# Shaping a nanobody against bacterial gluconokinase

The starting design is a nanobody that meets its target, the sugar-phosphorylating enzyme gluconokinase, through CDR2, CDR3 and part of its framework. All structures and changes in binding here come from computation, not measurement.

Target sequence: MLNTSKVFVVMGISGTGKSTVGKMLAKKLKINFYDGDDFHPKENIQKMSTGKALNDEDRHGWLVELNTLAKKQKFMGAVIACSALKQKYRDTLAQDMGTDLIFVHLEGSFELVKSRLENRKGHFMPVKLLQSQFDSLEPPKDAITVSVAENPDKILKAILKKLSISDKQSG

Starting nanobody: QVQLQESGGGLVQAGGSLRLSCKASGIDLSETSMTWYRQAPGKERELVALITKGGLTHTVDSVKGRFTISRDNVQNTVYLEMNNLKPEDTAVYYCNAYDFEGDISYWGQGTQVTVSS

Co-folded model of the target and the binder:
Amino acid sequence: MLNTSKVFVVMGISGTGKSTVGKMLAKKLKINFYDGDDFHPKENIQKMSTGKALNDEDRHGWLVELNTLAKKQKFMGAVIACSALKQKYRDTLAQDMGTDLIFVHLEGSFELVKSRLENRKGHFMPVKLLQSQFDSLEPPKDAITVSVAENPDKILKAILKKLSISDKQSG
Amino acid sequence: QVQLQESGGGLVQAGGSLRLSCKASGIDLSETSMTWYRQAPGKERELVALITKGGLTHTVDSVKGRFTISRDNVQNTVYLEMNNLKPEDTAVYYCNAYDFEGDISYWGQGTQVTVSS
């Protein structure tokens, strides 16, 4: 129904449910879901797995790959999960996409996200690392922002409602 | 606390096969990129195979067609199937889990593979 000429980037801090909400959105819209973490060049994987931080040049190549994906999926639509915490990352992701790429920002308070990560089986993130992500976040001004305080079904409904409102206003 | 434990190593004759396992606790492997590395005596640790969060795999040219990486999310375990082993494959094999959300890497303690000629 809401198909097919839009690419959605579901972004946010760790623990906000980007993959879960992204997959649900993709299923509802009948378009493919892609996890941005699957698109790192092998050189980035090697660097990260050996304990070295990626610099902006390393991230740039990865983000260009995701932009290439977005362009390829422009006609059919797609949902891409990517943290995309800084504006310059979002600028690269959206290069030459205009209004065909929409950021969906999953927003949660530090305490809510911390609680969710602590309750997630098999996952551990030190509070210091979570704080670093919050410090890095440059909140998007042009995104559809939804709170993750709700359950996933309500989060999805909120996204769809805002897409419908935005669609009517532009159309 | 995150723990990765490799098993399945040992001594094998050239041409033989082994399956390495890496069982994780404290981390959900379906949310990570998993990599097998190896380190031969006197050499640097090198990537052998990886499996992405979404299940895409890559193996390096030196083991392409002989080694296969896979993951069982129910058992929270990653495997390395090693066939047609050569003396050059002799090394300590390490599994690595990279957590993209935490920007942090976890290592197992390694398992020895020795391939006799």

Residues are numbered sequentially along each chain, not by an antibody scheme. In CDR2, the binder's T52, K53 and G54 hydrogen-bond to the target's D38, and K53 forms salt bridges with its D35 and D37. The binder's Y37, N96 and S105 hydrogen-bond to target S49, while L50, Y98 and F100 lie around target I45 and M48. Binder E101 pairs with target R120.

Each variant makes swaps in the binder and is compared with the reference, the best design so far.

## 1. E31P+F100P

If E31P+F100P were made, would you expect a stronger or weaker binder?

Prediction: Much weaker. No reliable bound arrangement emerges. E31 in CDR1 only grazes the target's R120, but F100 in CDR3 rests against its D37, H40, I45 and M48. Proline removes that broad ring and constrains the backbone, though either swap could be responsible.

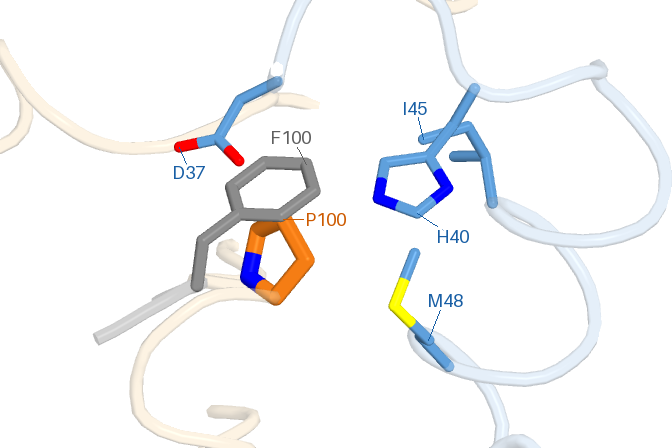
F100P laid onto the earlier pose near target D37, H40, I45 and M48, with the old side chain gray, the new one orange and target residues blue. The close-ups each come from a single predicted structure, whose polar contacts are dashed; some don't hold up in repeat predictions, and the text doesn't count them.

## 2. T52I+G54R

Would T52I+G54R be preferred over the reference for engaging the target?

Prediction: No, the reference binds better. Both new CDR2 side chains touch the target's D38, but its hydrogen bonds to binder positions 52, 53 and 54 disappear. Simple contact seems a poor substitute for polar partners around this carboxylate.

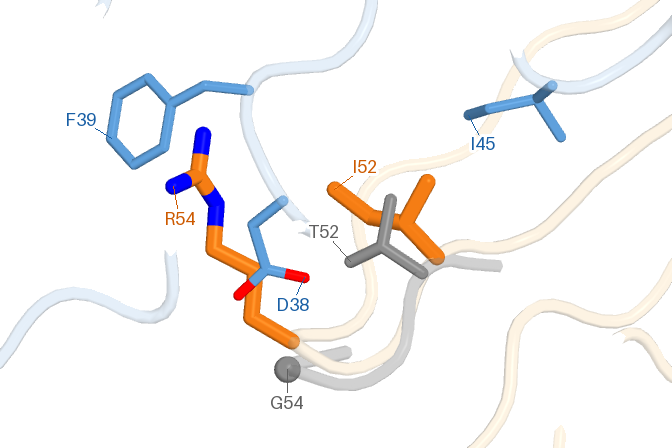
T52I+G54R beside target D38, F39 and I45.

## 3. Y98Q+Y106F

True or false: Y98Q+Y106F would outperform the reference in binding.

Prediction: False, it would fall far short. The variant finds no convincing placement. Within CDR3, Y98 lies against the target's M48, whereas Y106 has no lasting contact. Losing an aromatic neighbor for methionine is the likelier cause.

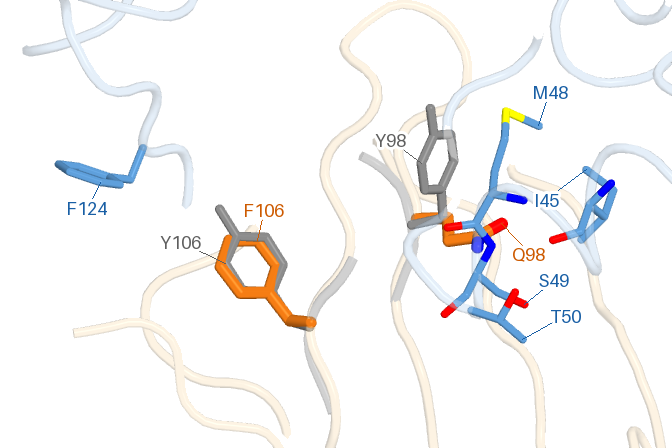
Y98Q+Y106F laid onto the earlier pose near target I45, M48, S49, T50 and F124.

## 4. N96Q+S105R

Would you expect N96Q+S105R to strengthen or weaken binding?

Prediction: Weaken it greatly. The complex cannot be modelled with confidence. In the reference, these two small CDR3 residues hydrogen-bond to the backbone of target S49, and longer side chains may overshoot so close a partner.

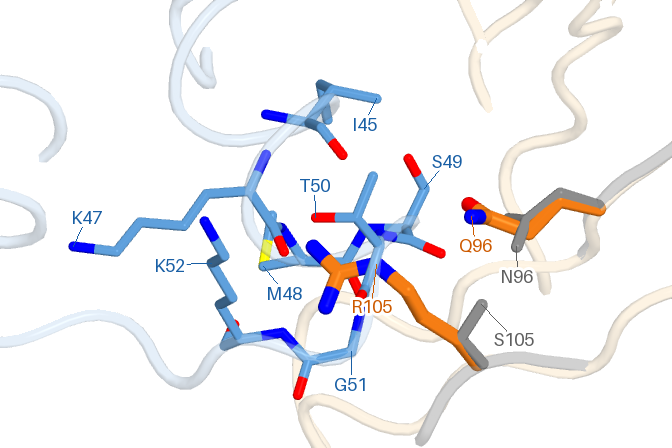
N96Q+S105R laid onto the earlier pose around target M48, S49 and T50.

## 5. H58E+G102I

Is H58E+G102I preferable to the reference for engaging the target?

Prediction: Yes, it binds far better. G102 in CDR3 hardly reaches the target, whereas isoleucine settles against its K121 and M125. Binder D99 also gains a salt bridge to target K121. In CDR2, E58 touches target K42 less than histidine does, although its charge is complementary. Added nonpolar contact and better charge matching may both help. This variant becomes the reference.

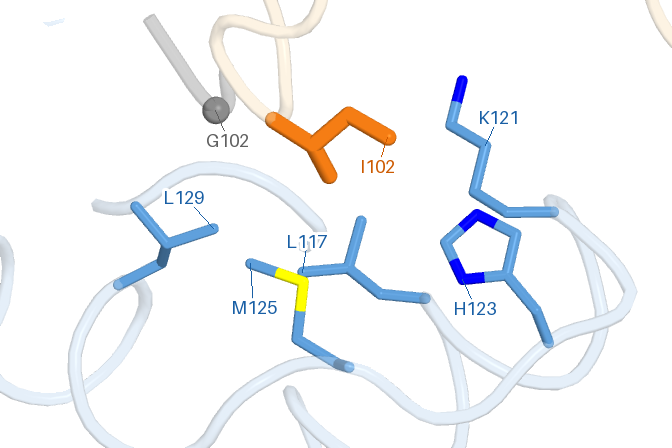
G102I among target L117, K121, H123, M125 and L129.

## 6. I102Y+S105I

True or false: I102Y+S105I would bind better than the reference.

Prediction: False, it would bind far worse. The nanobody shifts, and Y102 meets the target's G15, L117 and R120 instead of K121 and M125. I105 cannot make serine's hydrogen bond to target S49. New polar contacts elsewhere apparently do not repay the disruption.

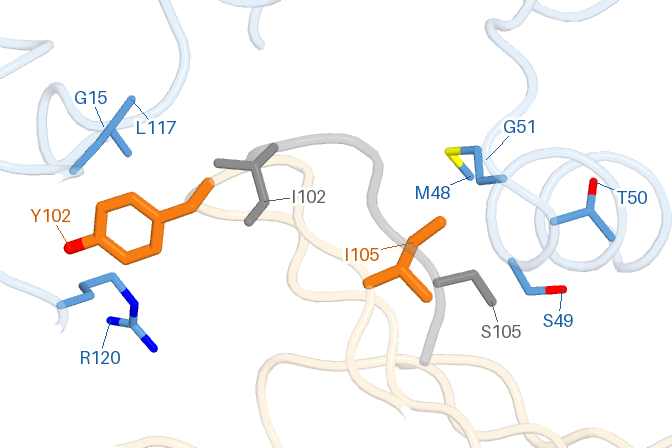
I102Y+S105I with target G15, M48, S49, L117 and R120.

## 7. T35I+E58N

With T35I+E58N, would the binder be stronger or weaker?

Prediction: Much weaker. No dependable complex is found. T35 in CDR1 only brushes target I45, and E58 only brushes target K42, so the contacts explain little. Added bulk or lost charge could matter.

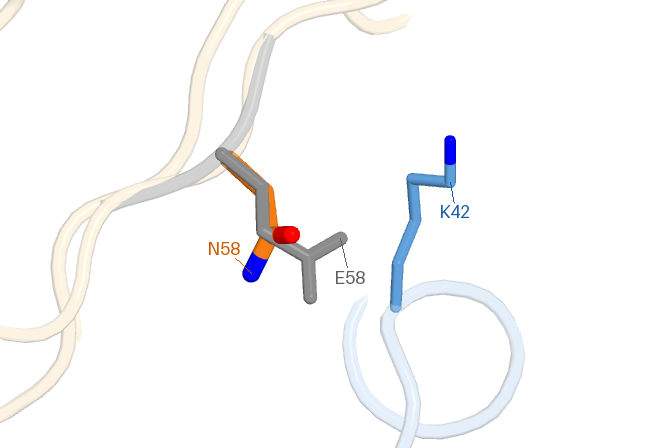
E58N laid onto the earlier pose beside target K42.

## 8. D103E+I104T

Would D103E+I104T be favored over the reference?

Prediction: Yes, it binds better. Neither original CDR3 residue holds a steady contact. Glutamate, one carbon longer than aspartate, now reaches the target's L129, while T104 remains uninvolved. That reach may help, although binder N96 and W107 lose some contact. Both swaps carry into the new reference.

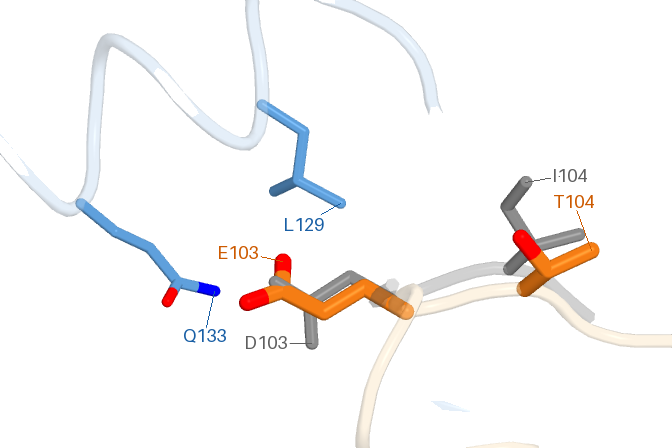
D103E+I104T near target L129 and Q133.

## 9. K53R+D99R

True or false: K53R+D99R would outperform the reference.

Prediction: False, it would underperform. R53 keeps lysine's salt bridges to the target's D35 and D37. R99 in CDR3, however, gives up aspartate's bridge to target K121 and sits near the positive R120. Despite a new hydrogen bond to target H123, this charge reversal probably hurts.

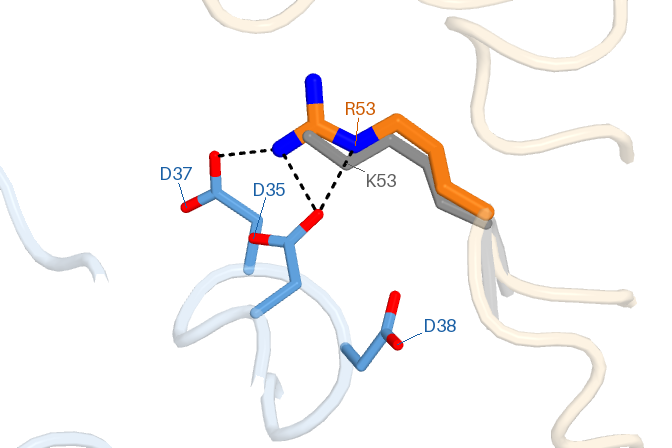
K53R facing target D35, D37 and D38.

## 10. G54A+N96Q

If G54A+N96Q were made, would you expect stronger or weaker binding?

Prediction: Much weaker. A54 keeps the backbone hydrogen bond to target D38, and Q96 presses closer to target S49. Binder T52 loses its bond to D38, and Y37 leaves target T50. N96Q also appears in variant 4, which makes crowding near S49 a plausible but unproven explanation.

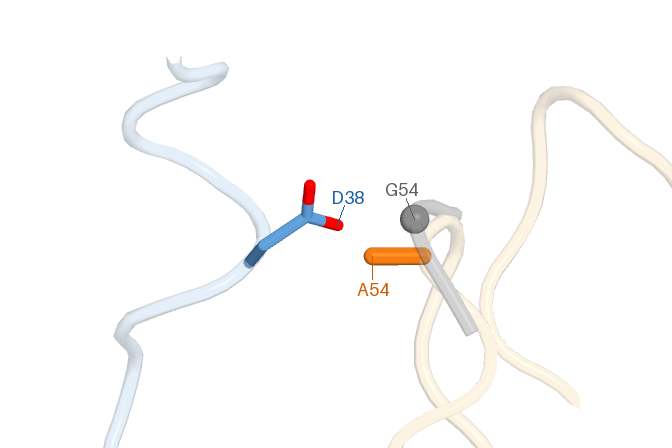
G54A beside target D38.

## 11. G54N+L56S

Would G54N+L56S be preferred over the reference?

Prediction: No; neither binds better. N54 retains the backbone bond to target D38 and adds contact with it, while CDR2 position 56 gives up a faint touch there. Binder T52 again loses its hydrogen bond, so that loss alone is unlikely to explain variant 10.

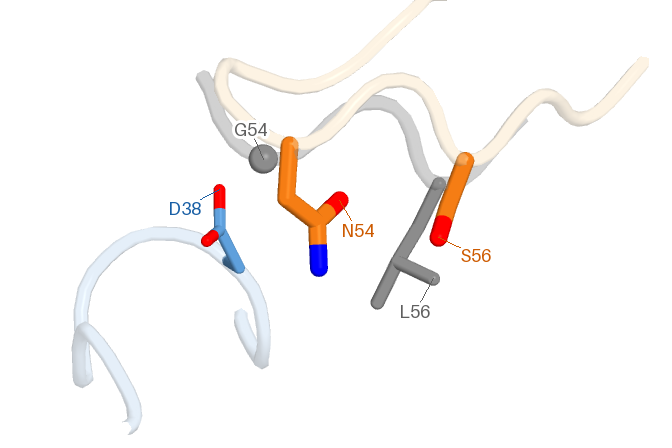
G54N+L56S beside target D38.

## 12. N96P+E103L

True or false: N96P+E103L would beat the reference at binding the target.

Prediction: False, it would trail by a wide margin. L103 keeps glutamate's contact with target L129. P96 loses asparagine's light touch on target S49, and binder F100 parts from target I45. Proline may distort the base of CDR3, though the lost charge at 103 could also count.

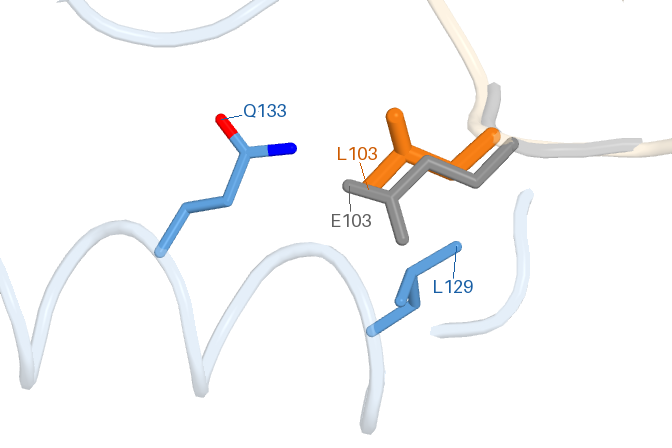
E103L near target L129 and Q133.

## 13. S33V+T52R

Would you expect S33V+T52R to make a stronger or weaker binder?

Prediction: Stronger. In CDR1, valine turns serine's glancing contact with target I45 into a snug nonpolar one. R52 also lies against I45 and replaces threonine's bond to the target's D38 side chain with bonds to the D38 and H40 backbone. Together they seem to fill this area better, even as binder F100 leaves I45. This is the new reference.

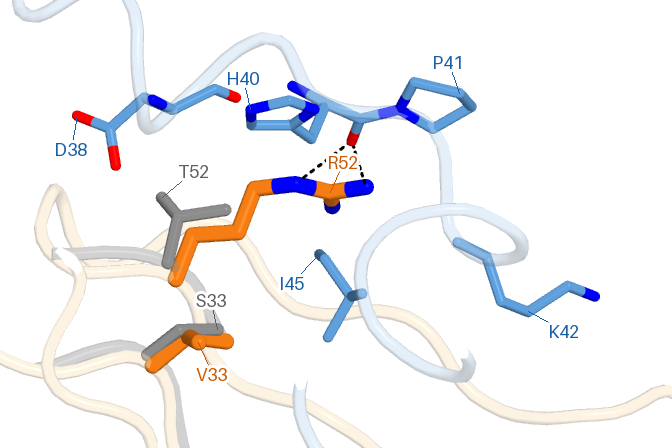
S33V+T52R around target D38, H40, P41, K42 and I45.

## 14. F100Y+I102T

Is F100Y+I102T a better choice than the reference for engaging the target?

Prediction: No; they bind about equally. Y100 preserves the ring contacts and adds a hydrogen bond to the backbone of target D37. The smaller T102 only skims the target's H123 and M125, where isoleucine fits closely. A gain and a loss may cancel, or both may be minor.

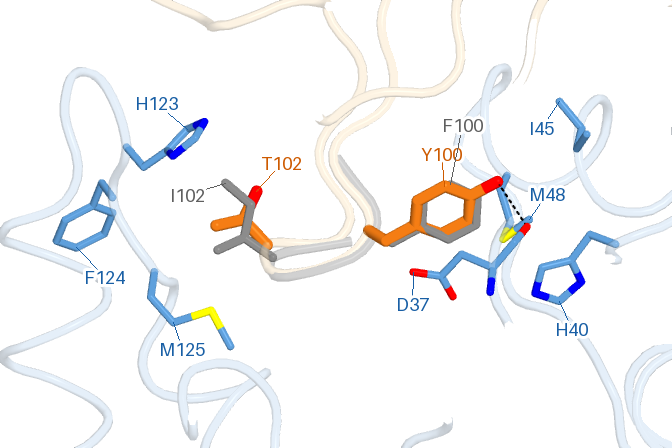
F100Y+I102T near target D37, H40, M48, H123 and M125.

## 15. R52Y+E58D

True or false: R52Y+E58D would outdo the reference in binding.

Prediction: False, the two would roughly tie. Tyrosine still covers the target's D38 and I45 and bonds to its H40 backbone, but drops the D38 bond. D58 turns glutamate's contact with target K42 into a salt bridge. Position 52 may need reach and hydrogen bonding more than charge.

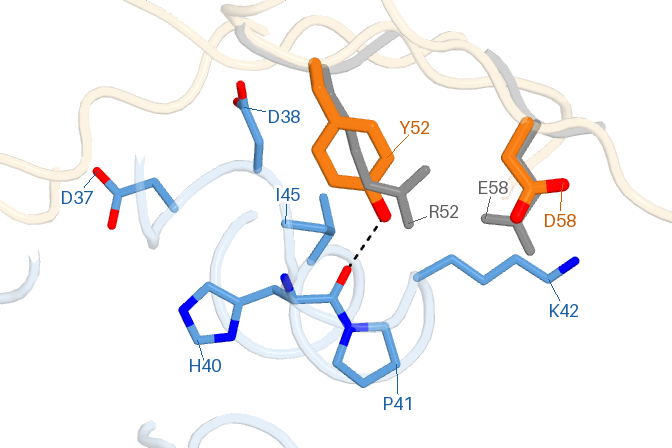
R52Y+E58D around target D38, H40, K42 and I45.

## 16. G54R+Y98Q

If G54R+Y98Q were made, would binding be stronger or weaker?

Prediction: Weaker. R54 keeps its backbone bond to target D38 and reaches the target's F33 and Y34. Q98 stays by target M48 but trades S49 for I45, bonding to its backbone. The nanobody shifts, pulling its L50 and R52 off I45, which may outweigh the new bonds.

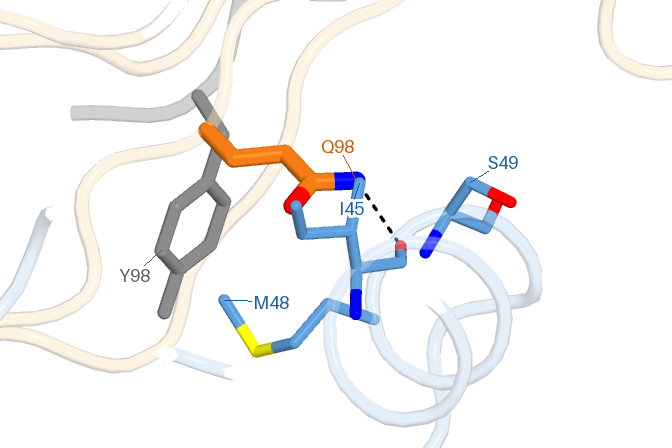
Y98Q beside target I45, M48 and S49.

## 17. R52G+S105G

Would R52G+S105G be chosen over the reference?

Prediction: No, the reference binds better. Glycine at 52 gives up the bonds to the target's D38 and H40 and the contact with its I45. Glycine at 105 loses the bond to target S49. Stripping these side chains probably loosens both areas.

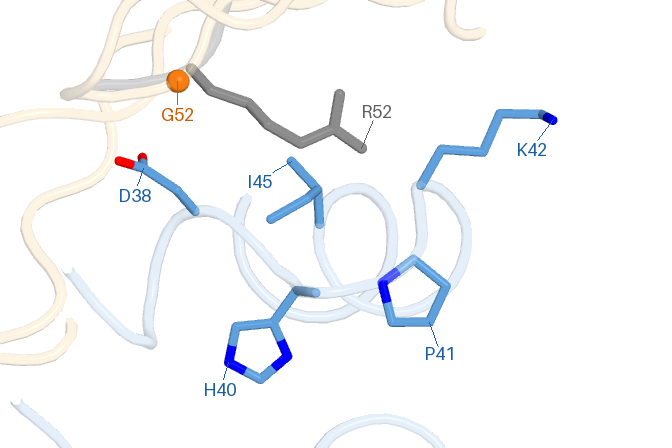
R52G near target D38, H40 and I45.

## 18. K53H+I102W

True or false: K53H+I102W would outperform the reference.

Prediction: False, it would do far worse. The mostly neutral H53 hydrogen-bonds to the target's D35 and D38 but loses lysine's salt bridges. The bulky W102 keeps target M125 and exchanges H123 for L117, while neighboring binder E101 loses its bridge to target R120. Broken charge pairs in both loops are a likely cost.

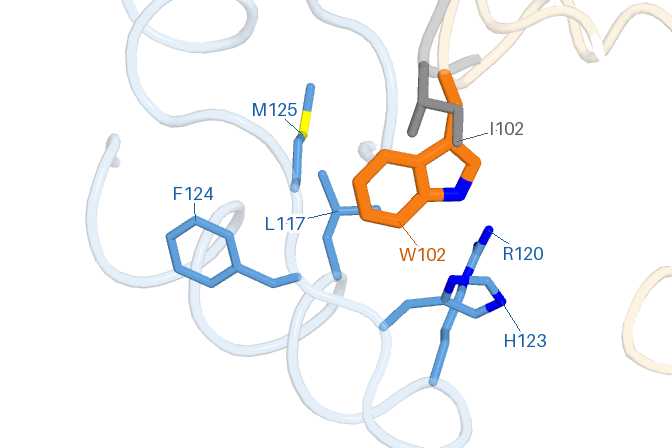
K53H+I102W is represented by I102W, among target L117, R120, H123, F124 and M125.

## What this target wants from a binder

The best design overall is variant 13, carrying S33V+T52R+H58E+G102I+D103E+I104T. Its interface is modelled confidently, and it is predicted to bind far better than the start.

Final nanobody: QVQLQESGGGLVQAGGSLRLSCKASGIDLSETVMTWYRQAPGKERELVALIRKGGLTETVDSVKGRFTISRDNVQNTVYLEMNNLKPEDTAVYYCNAYDFEIETSYWGQGTQVTVSS

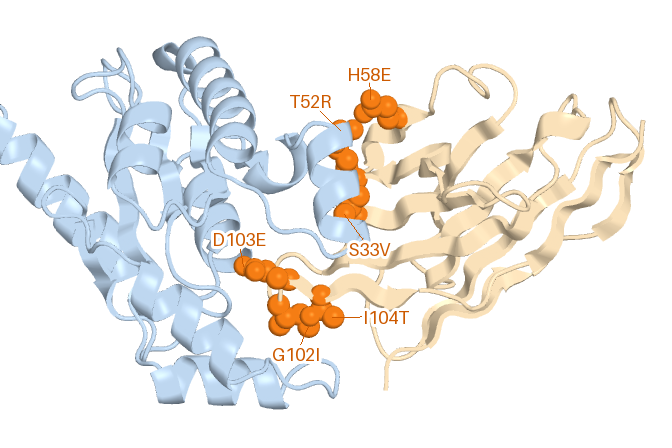
The whole final complex, with the target pale blue, the binder pale orange and side chains that differ from the start as orange spheres.

Because swaps come in pairs, preferences at single positions remain inferences. The predictions favor matching charges: a positive binder residue at 53 for the target's D35 and D37, and acidic ones at 58 near its K42 and at 99 and 101 near its R120 and K121.

Around the target's I45 and M48, they favor a nonpolar binder V33, aromatic rings at 98 and 100, and a long hydrogen-bonding side chain, arginine or tyrosine, at 52. At target S49, they favor keeping the small polar N96 and S105 alongside framework Y37. A medium-sized branched residue at binder 102 suits target M125, and glutamate at 103 reaches target L129.

The predictions disfavor variants with proline in CDR3, replacements at 96 or 105, large rings at 102, or arginine at 54 or 99. Extra contacts appear to be worth little when they displace the nanobody or break its salt bridges.